Engineer: The target is the ferric uptake regulation protein from unclassified Acidobacteriota.

Target sequence: MNAAGRFARYLSTNRLKMTRTRRAILEEILAIRGHFTADDLLAHFRRRGRDVAPATLYRTLARLVEAGLVHRIDMAKGQARYEPMFGRHHHDHMICVSCGKIIEFENRTIERIQADVCRRKRFTLVEHTHQLRGHCAQCSQNGTPAARPRGAS

Starting minibinder: MSEEDKKYEFLESSAQILRKIAEEKGNKKALELLDELEEEIDGTPLGPLGTPAFEEQPPFKALMKIVEELSK

Computed backbone of the complex, before any changes:
């Protein structure tokens, strides 16, 4: 089932309709490669001459996350970022708390360990998120203390 | 949550509840009105103030029309 069909099913289950605006938001997100913010989407619609209410956009994004079609990345500073989850591309993230840089990674050993833990607990894994928070190479060179834990003085 | 966000949440939640009632009653007219309501909600920038202006906006008027239809 494609992304539009999955979202329509999610909406129907929640007694909501695939409105023209919801469809337009989904279609723009389907064309995005990489990460975006809600403000990026609002600016994009404004540039195309389409007036989308911010509340409608935020609510539609929240529903897309709930439906598993978009992944929300919580940042240390600034707006949350989002990435499309269409298909099977899954990336874990390293987030620089100083500059906001996002470094995507995959590691088969980590994936295998997670699968083994789930198997031993008889847990059916649907999805996972793995975020590392720290300082990128550039911020570490600029004197930012490496690996400073939250709450450390 | 802003006051504007609360108004959108109110309208959408109301639409969900009324759709359940309309489905239970088999009221096709109400279901058509609910589809139009959701299009109005998404297509209407609600005012930054929700006082009298909110009740005069098309989504709220459409909501009250559905309530009337289901109260027959």
């Amino acid at each position: 089932m494609n992304a539009a069909g999955r979202f329509a099913r999610y909406l129907s289950t929640n007694r909501l309709k695939m409105t023209r605006t919801r469809r337009a938001i989904l279609e723009e997100i389907l064309a995005i490669r990489g990460h975006f913010t809600a403000d990026d989407l609002l600016a994009h619609f404004r540039r195309r001459g389409r007036d989308v209410a911010p509340a409608t956009l935020y609510r539609t994004l929240a529903r897309l996350v709930e439906a598993g079609l978009v992944h929300r990345i919580d940042m240390a500073k600034g707006q949350a970022r989002y990435e499309p989850m269409f298909g099977r591309h899954h990336h874990d993230h390293m987030i620089c708390v100083s500059c906001g840089k996002i470094i995507e990674f995959e590691n088969r050993t980590i994936e295998r360990i997670q699968a083994d833990v789930c198997r031993r607990k008889r847990f059916t894994l649907v999805e996972h998120t793995h975020q590392l928070r720290g300082h990128c190479a550039q911020c570490s060179q600029n004197g930012t203390p490496a690996a400073r834990p939250r709450g450390a003085s | 949550m802003s006051e504007e966000d609360k108004k959108y949440e109110f309208l959408e939640s109301s639409a969900q509840i009324l759709r359940k009632i309309a489905e239970e009653k088999g009221n096709k007219k109400a279901l058509e009105l609910l589809d139009e309501l959701e299009e109005e909600i998404d297509g209407t920038p609600l005012g930054p103030l929700g006082t009298p202006a909110f009740e005069e906006q098309p989504p709220f008027k459409a909501l009250m029309k559905i309530v009337e239809e289901l109260s027959k």

All structures and outcomes here are computed predictions, untested by experiment.

The first mutant is D5M, at a binder aspartate in helix 1 that only grazes target Ala55. What happens?

Analyst: Predicted affinity is higher, and this mutant becomes the incumbent, the design to build on. Met5 rests against target Ala55, Tyr58 and Arg59, probably because its longer, nonpolar chain covers surface that aspartate cannot. Binder Tyr8 also gains contact with target Thr56, while binder Glu12 loses its packing against Arg59.

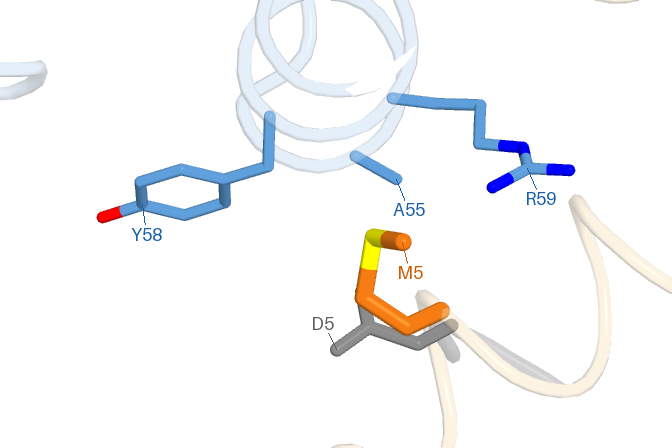
D5M with target Ala55, Tyr58 and Arg59, showing the old side chain in gray, the new in orange and target residues in blue. Throughout, dashed lines are the polar contacts of just the one model drawn; the text follows the consensus of the predictions, so the two can differ.

Engineer: And R19K? Arg19, in helix 1, lies against target Arg15 and hydrogen-bonds to its backbone.

Analyst: That is a predicted loss, so the incumbent stays. Lysine keeps the packing but drops the hydrogen bond, which may need arginine's longer reach. A new bond from binder Gln16 to that backbone apparently cannot compensate.

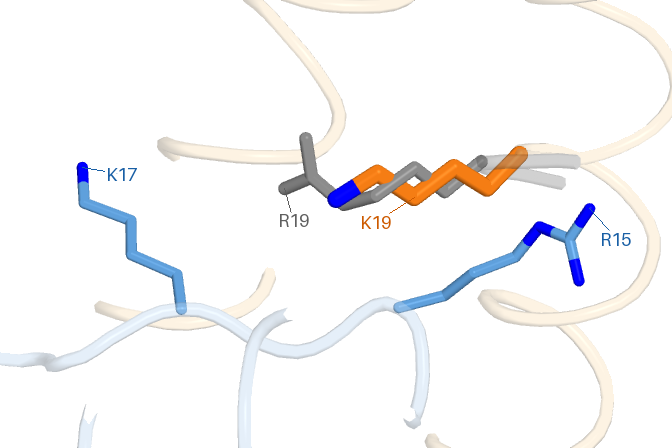
R19K with target Arg15 and Lys17.

Engineer: Binder Gln16, in helix 1, hydrogen-bonds to the backbone of target Asn14 and touches Leu16. What does Q16P do?

Analyst: It is expected to reduce affinity sharply. Proline touches target Arg15 and Leu16 but cannot donate the hydrogen bond, and it probably strains the helix too.

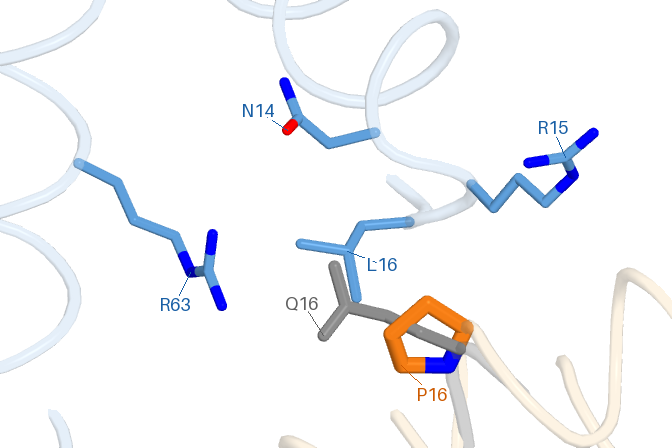
Q16P with target Asn14, Arg15, Leu16 and Arg63.

Engineer: What about R19F, replacing the arginine bonded to target Arg15 with an aromatic ring?

Analyst: Predicted affinity is far lower. No reliable binding arrangement emerges, so there are no new contacts to interpret. Phenylalanine's lack of a side-chain hydrogen-bond donor may contribute.

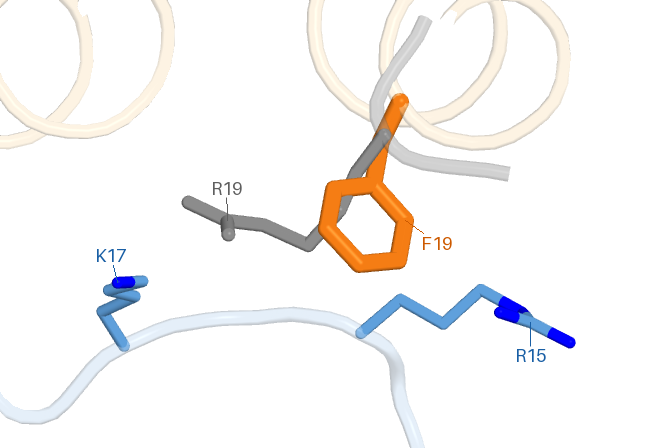
R19F with target Arg15 and Lys17.

Engineer: Q16T puts a smaller polar residue where glutamine meets target Asn14 and Leu16. How does it fare?

Analyst: It brings a large predicted loss. Threonine only brushes target Asn14 and Arg15, and seems too short to reproduce glutamine's hydrogen bond.

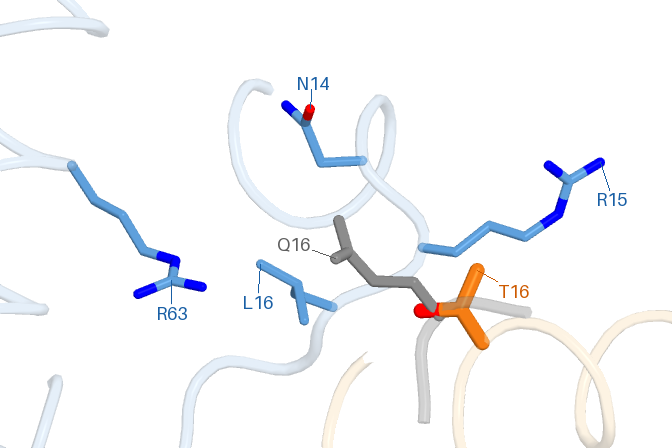
Q16T with target Asn14, Arg15, Leu16 and Arg63.

Engineer: Binder Tyr8, in helix 1, hydrogen-bonds to target Arg22 and lies against Ala55, Thr56 and Arg59. What of Y8M?

Analyst: The substitution is predicted to be deleterious. Methionine keeps those packing partners but loses the bond to Arg22, suggesting that tyrosine's hydroxyl matters.

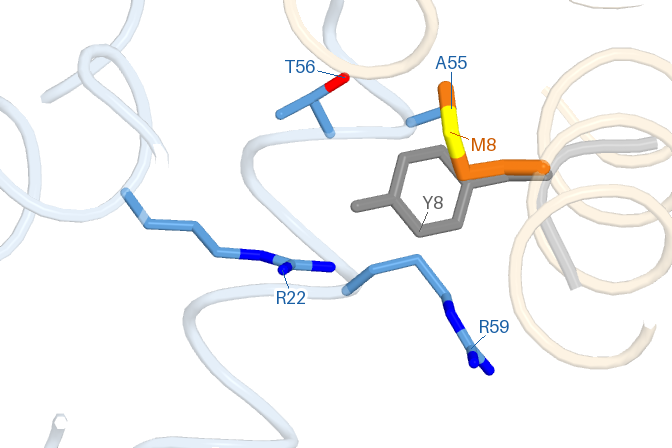
Y8M with target Arg22, Ala55, Thr56 and Arg59.

Engineer: And Q16L, making the side chain beside target Asn14 and Leu16 nonpolar?

Analyst: It is predicted to destabilize the complex greatly. The leucine settles against target Arg15, giving up glutamine's contacts. Leucine suits helices, so the missing interactions are a likelier cause than strain.

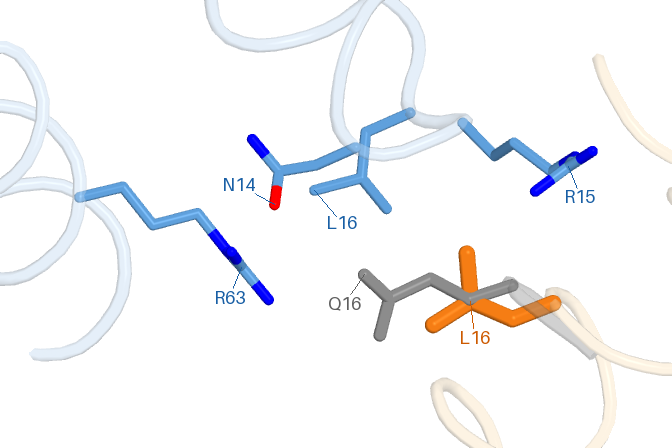
Q16L with target Asn14, Arg15, Leu16 and Arg63.

Engineer: Binder Glu12, in helix 1, forms salt bridges with target Arg22, Arg59 and Arg63 and touches Leu16. What follows from E12Y?

Analyst: Much lower predicted affinity. Tyrosine leans on target Arg59, but the salt bridges vanish. This cluster of arginines probably needs a negative partner.

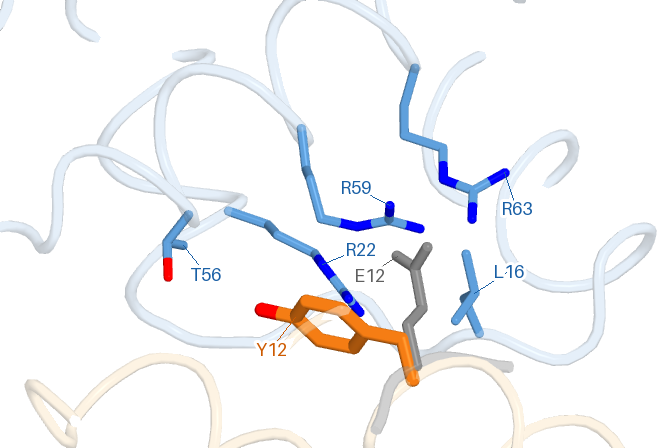
E12Y with target Leu16, Arg22, Thr56, Arg59 and Arg63.

Engineer: Q16K puts a positive charge where glutamine contacts target Asn14 and Leu16. What is the result?

Analyst: The predicted loss is large. Lysine finds no lasting contact with the target. The backbone hydrogen bond is gone again, and nearby target arginines may repel the charge.

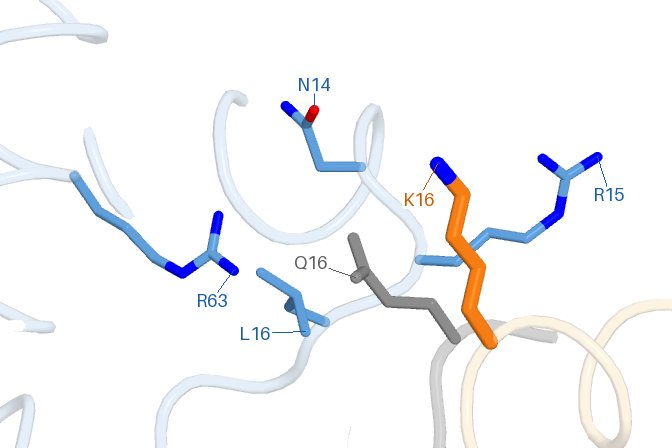
Q16K with target Asn14, Arg15, Leu16 and Arg63.

Engineer: How about E12N, a neutral amide for the glutamate bridging target Arg22, Arg59 and Arg63?

Analyst: It is predicted to be strongly deleterious. Asparagine hydrogen-bonds to target Arg22 but loses the salt bridges and the Leu16 contact. Polarity alone appears insufficient.

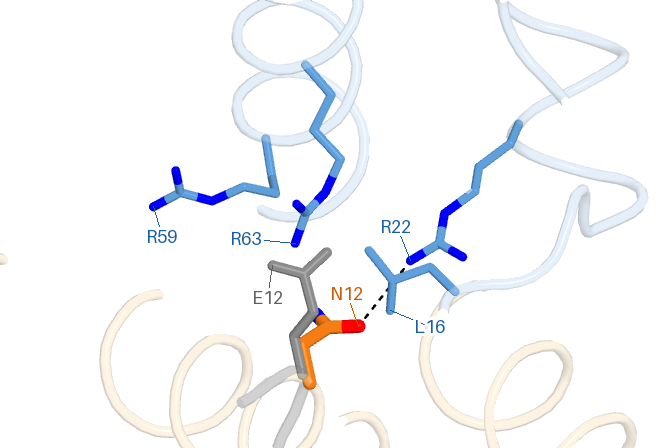
E12N with target Leu16, Arg22, Arg59 and Arg63.

Engineer: Binder Glu9, in helix 1, hardly reaches target Arg59. What does E9I do?

Analyst: It is expected to enhance affinity, and joins D5M in the incumbent. Isoleucine also just skims Arg59, while binder Glu12 regains its packing there. Better positioning of Glu12 might help, but Ile9's own contacts do not explain the result.

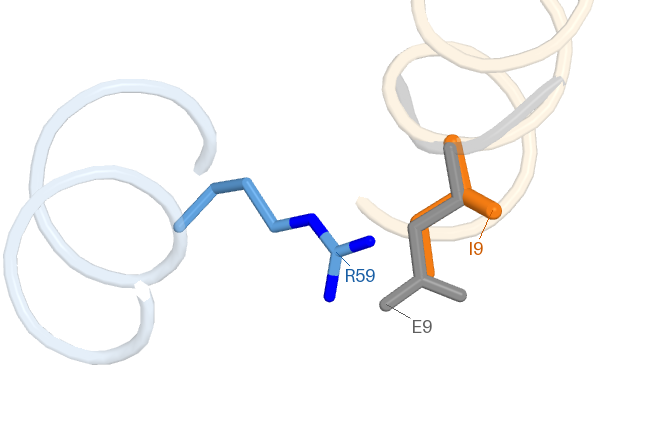
E9I with target Arg59.

Engineer: And T44M, at a binder loop threonine that grazes target Ala53?

Analyst: Predicted affinity is lower than the new incumbent's. Methionine makes the same glancing contact, and binder Arg19 loses touch with target Lys17. Neither clearly explains the outcome.

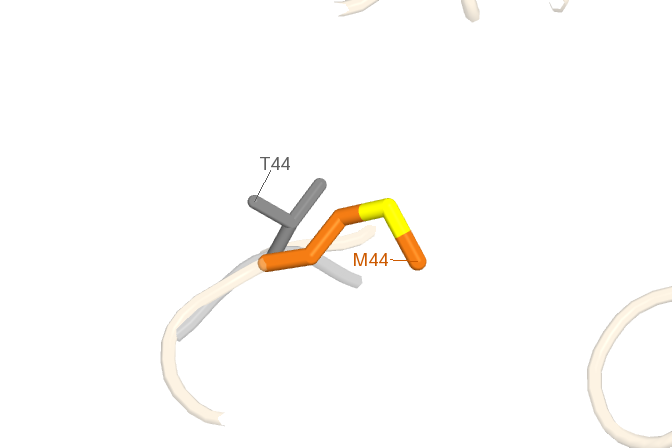
T44M, with no target residue near enough to draw.

Engineer: Binder Lys20, in helix 1, rests against target Arg15. What about K20R?

Analyst: It is predicted to be about neutral, so the incumbent keeps lysine. Arginine touches the same residue with the same charge, which probably makes them interchangeable here.

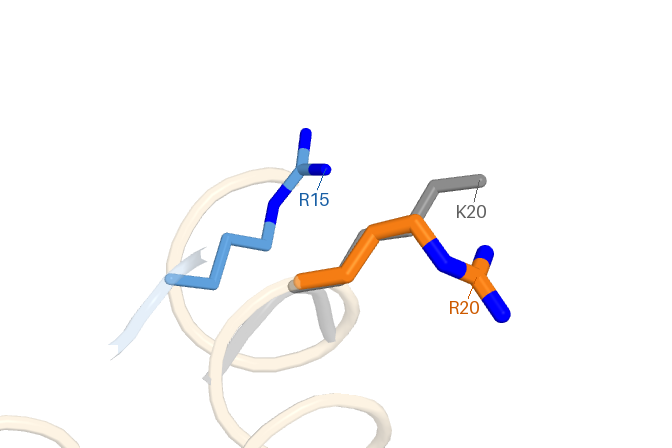
K20R with target Arg15.

Engineer: E4M replaces a helix 1 glutamate that brushes target Ala55. How does that compare?

Analyst: Predicted affinity is essentially unchanged, and Glu4 stays. Methionine likewise scarcely meets Ala55, so the position seems peripheral. A backbone hydrogen bond appears between binder Asp42 and target Thr56, without evident benefit.

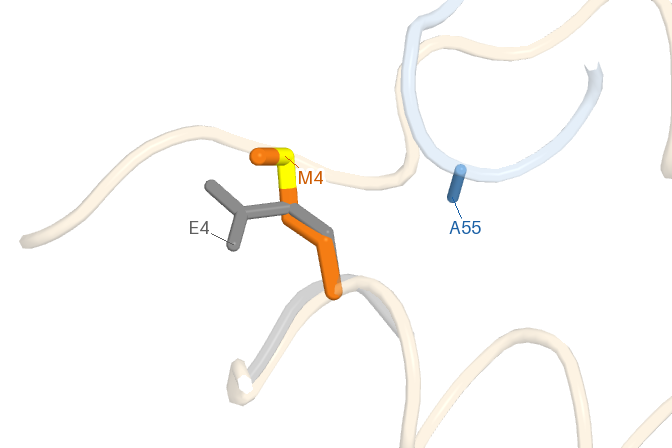
E4M with target Ala55.

Engineer: What does T44I do to the loop residue skimming target Ala53?

Analyst: It is predicted to destabilize the complex. Isoleucine holds no consistent target contact, though there is little to lose. Since methionine also fares worse, threonine's hydroxyl may support the loop itself.

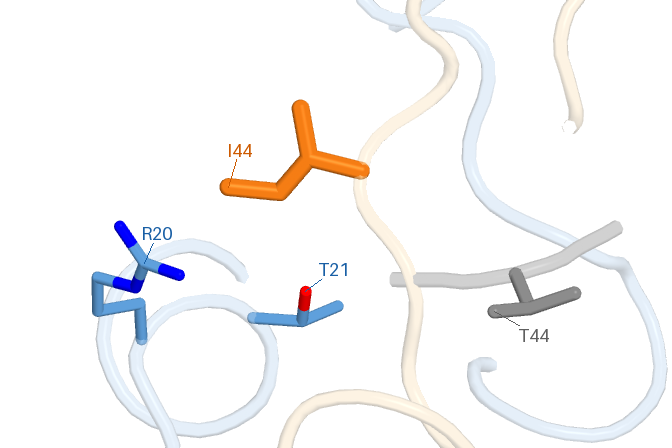
T44I with target Arg20 and Thr21, the old binder overlaid on the new pose.

Engineer: E12D shortens the glutamate that now lies against target Leu16 and Arg59 and bridges Arg22, Arg59 and Arg63. What happens?

Analyst: Predicted affinity is far lower. Aspartate keeps the salt bridges yet loses the packing against Leu16 and Arg59. The site apparently needs glutamate's length as well as its charge.

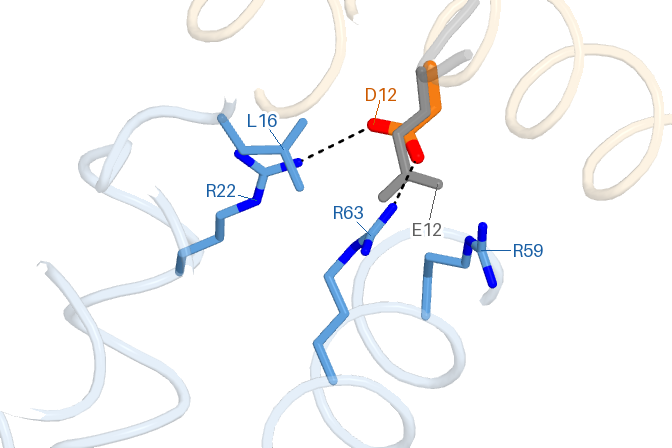
E12D with target Leu16, Arg22, Arg59 and Arg63.

Engineer: Binder Arg19 bonds to target Arg15 and now also touches Lys17, close to its like charge. And R19L?

Analyst: A large predicted loss results, with no dependable placement of the binder to inspect. Leucine removes possible repulsion but also the hydrogen-bonding group, which every substitution here suggests is important.

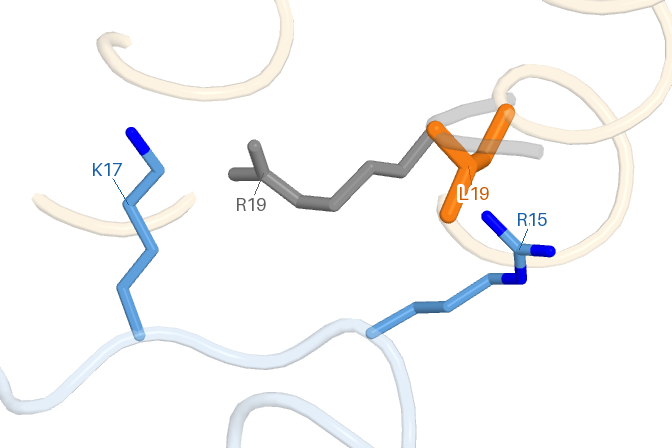
R19L with target Arg15 and Lys17.

Engineer: Binder Asp35, in helix 2, sits against target Lys17. How does D35W fare?

Analyst: It is expected to reduce affinity. Tryptophan keeps that contact and adds a backbone hydrogen bond, while Lys17 gains a salt bridge with binder Glu39 and loses contact with binder Arg19. The additions may not repay removing a negative charge beside the lysine.

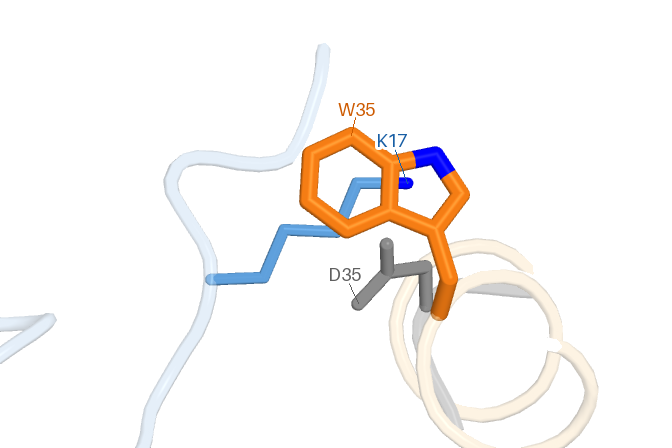
D35W with target Lys17.

Engineer: And D35Y, at the same aspartate next to target Lys17?

Analyst: It is predicted to be severely deleterious. Tyrosine touches Lys17, which again pairs with binder Glu39 and leaves binder Arg19. Lost charge or added bulk could account for both aromatic mutants.

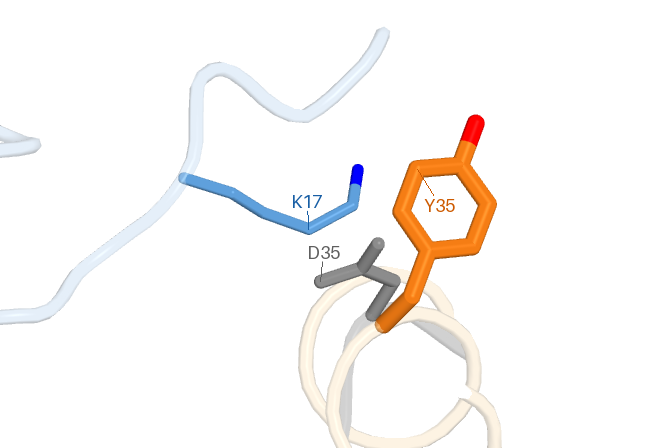
D35Y with target Lys17.

Engineer: Which design is best overall?

Analyst: The incumbent carrying D5M and E9I. Its predicted affinity is far higher than the starting design's, and its interface is modelled with confidence.

Final sequence: MSEEMKKYIFLESSAQILRKIAEEKGNKKALELLDELEEEIDGTPLGPLGTPAFEEQPPFKALMKIVEELSK

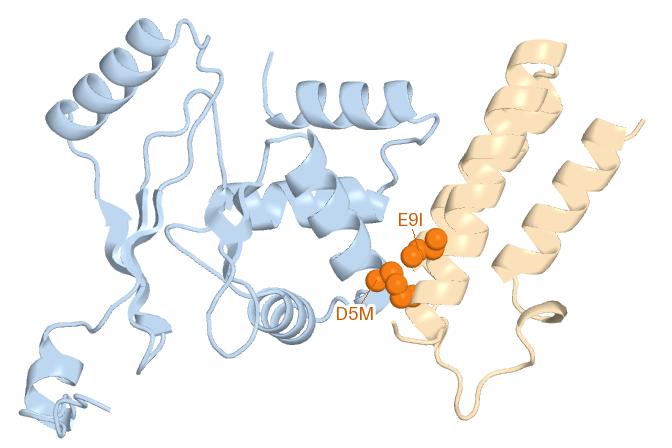
The whole final complex, with the target pale blue, the binder pale orange and the D5M and E9I side chains as orange spheres.

Engineer: What does this target want from a binder?

Analyst: The predictions favor acidic side chains and precisely placed hydrogen bonds against its arginine-rich surface. On binder helix 1, Glu12 supplies both charge and reach for target Arg22, Arg59 and Arg63. Binder Gln16 and Arg19 bond to the target backbone at Asn14 and Arg15, and binder Tyr8 combines packing with a bond to target Arg22.

On binder helix 2, aspartate is favored over aromatics at position 35. Binder Glu38 and Asp42 pair with target Arg22, and binder Glu39 with target Arg20, although no mutant tests these positions.

The predicted gains come from nonpolar residues at binder positions 5 and 9, replacing acids that hardly engage the target. That approach has limits, since it does nothing at position 4 and is disfavored at loop Thr44. Above all, the predictions favor avoiding substitutions that shorten or neutralize binder Glu12, or that give up the hydrogen bonds of binder Gln16 and Arg19.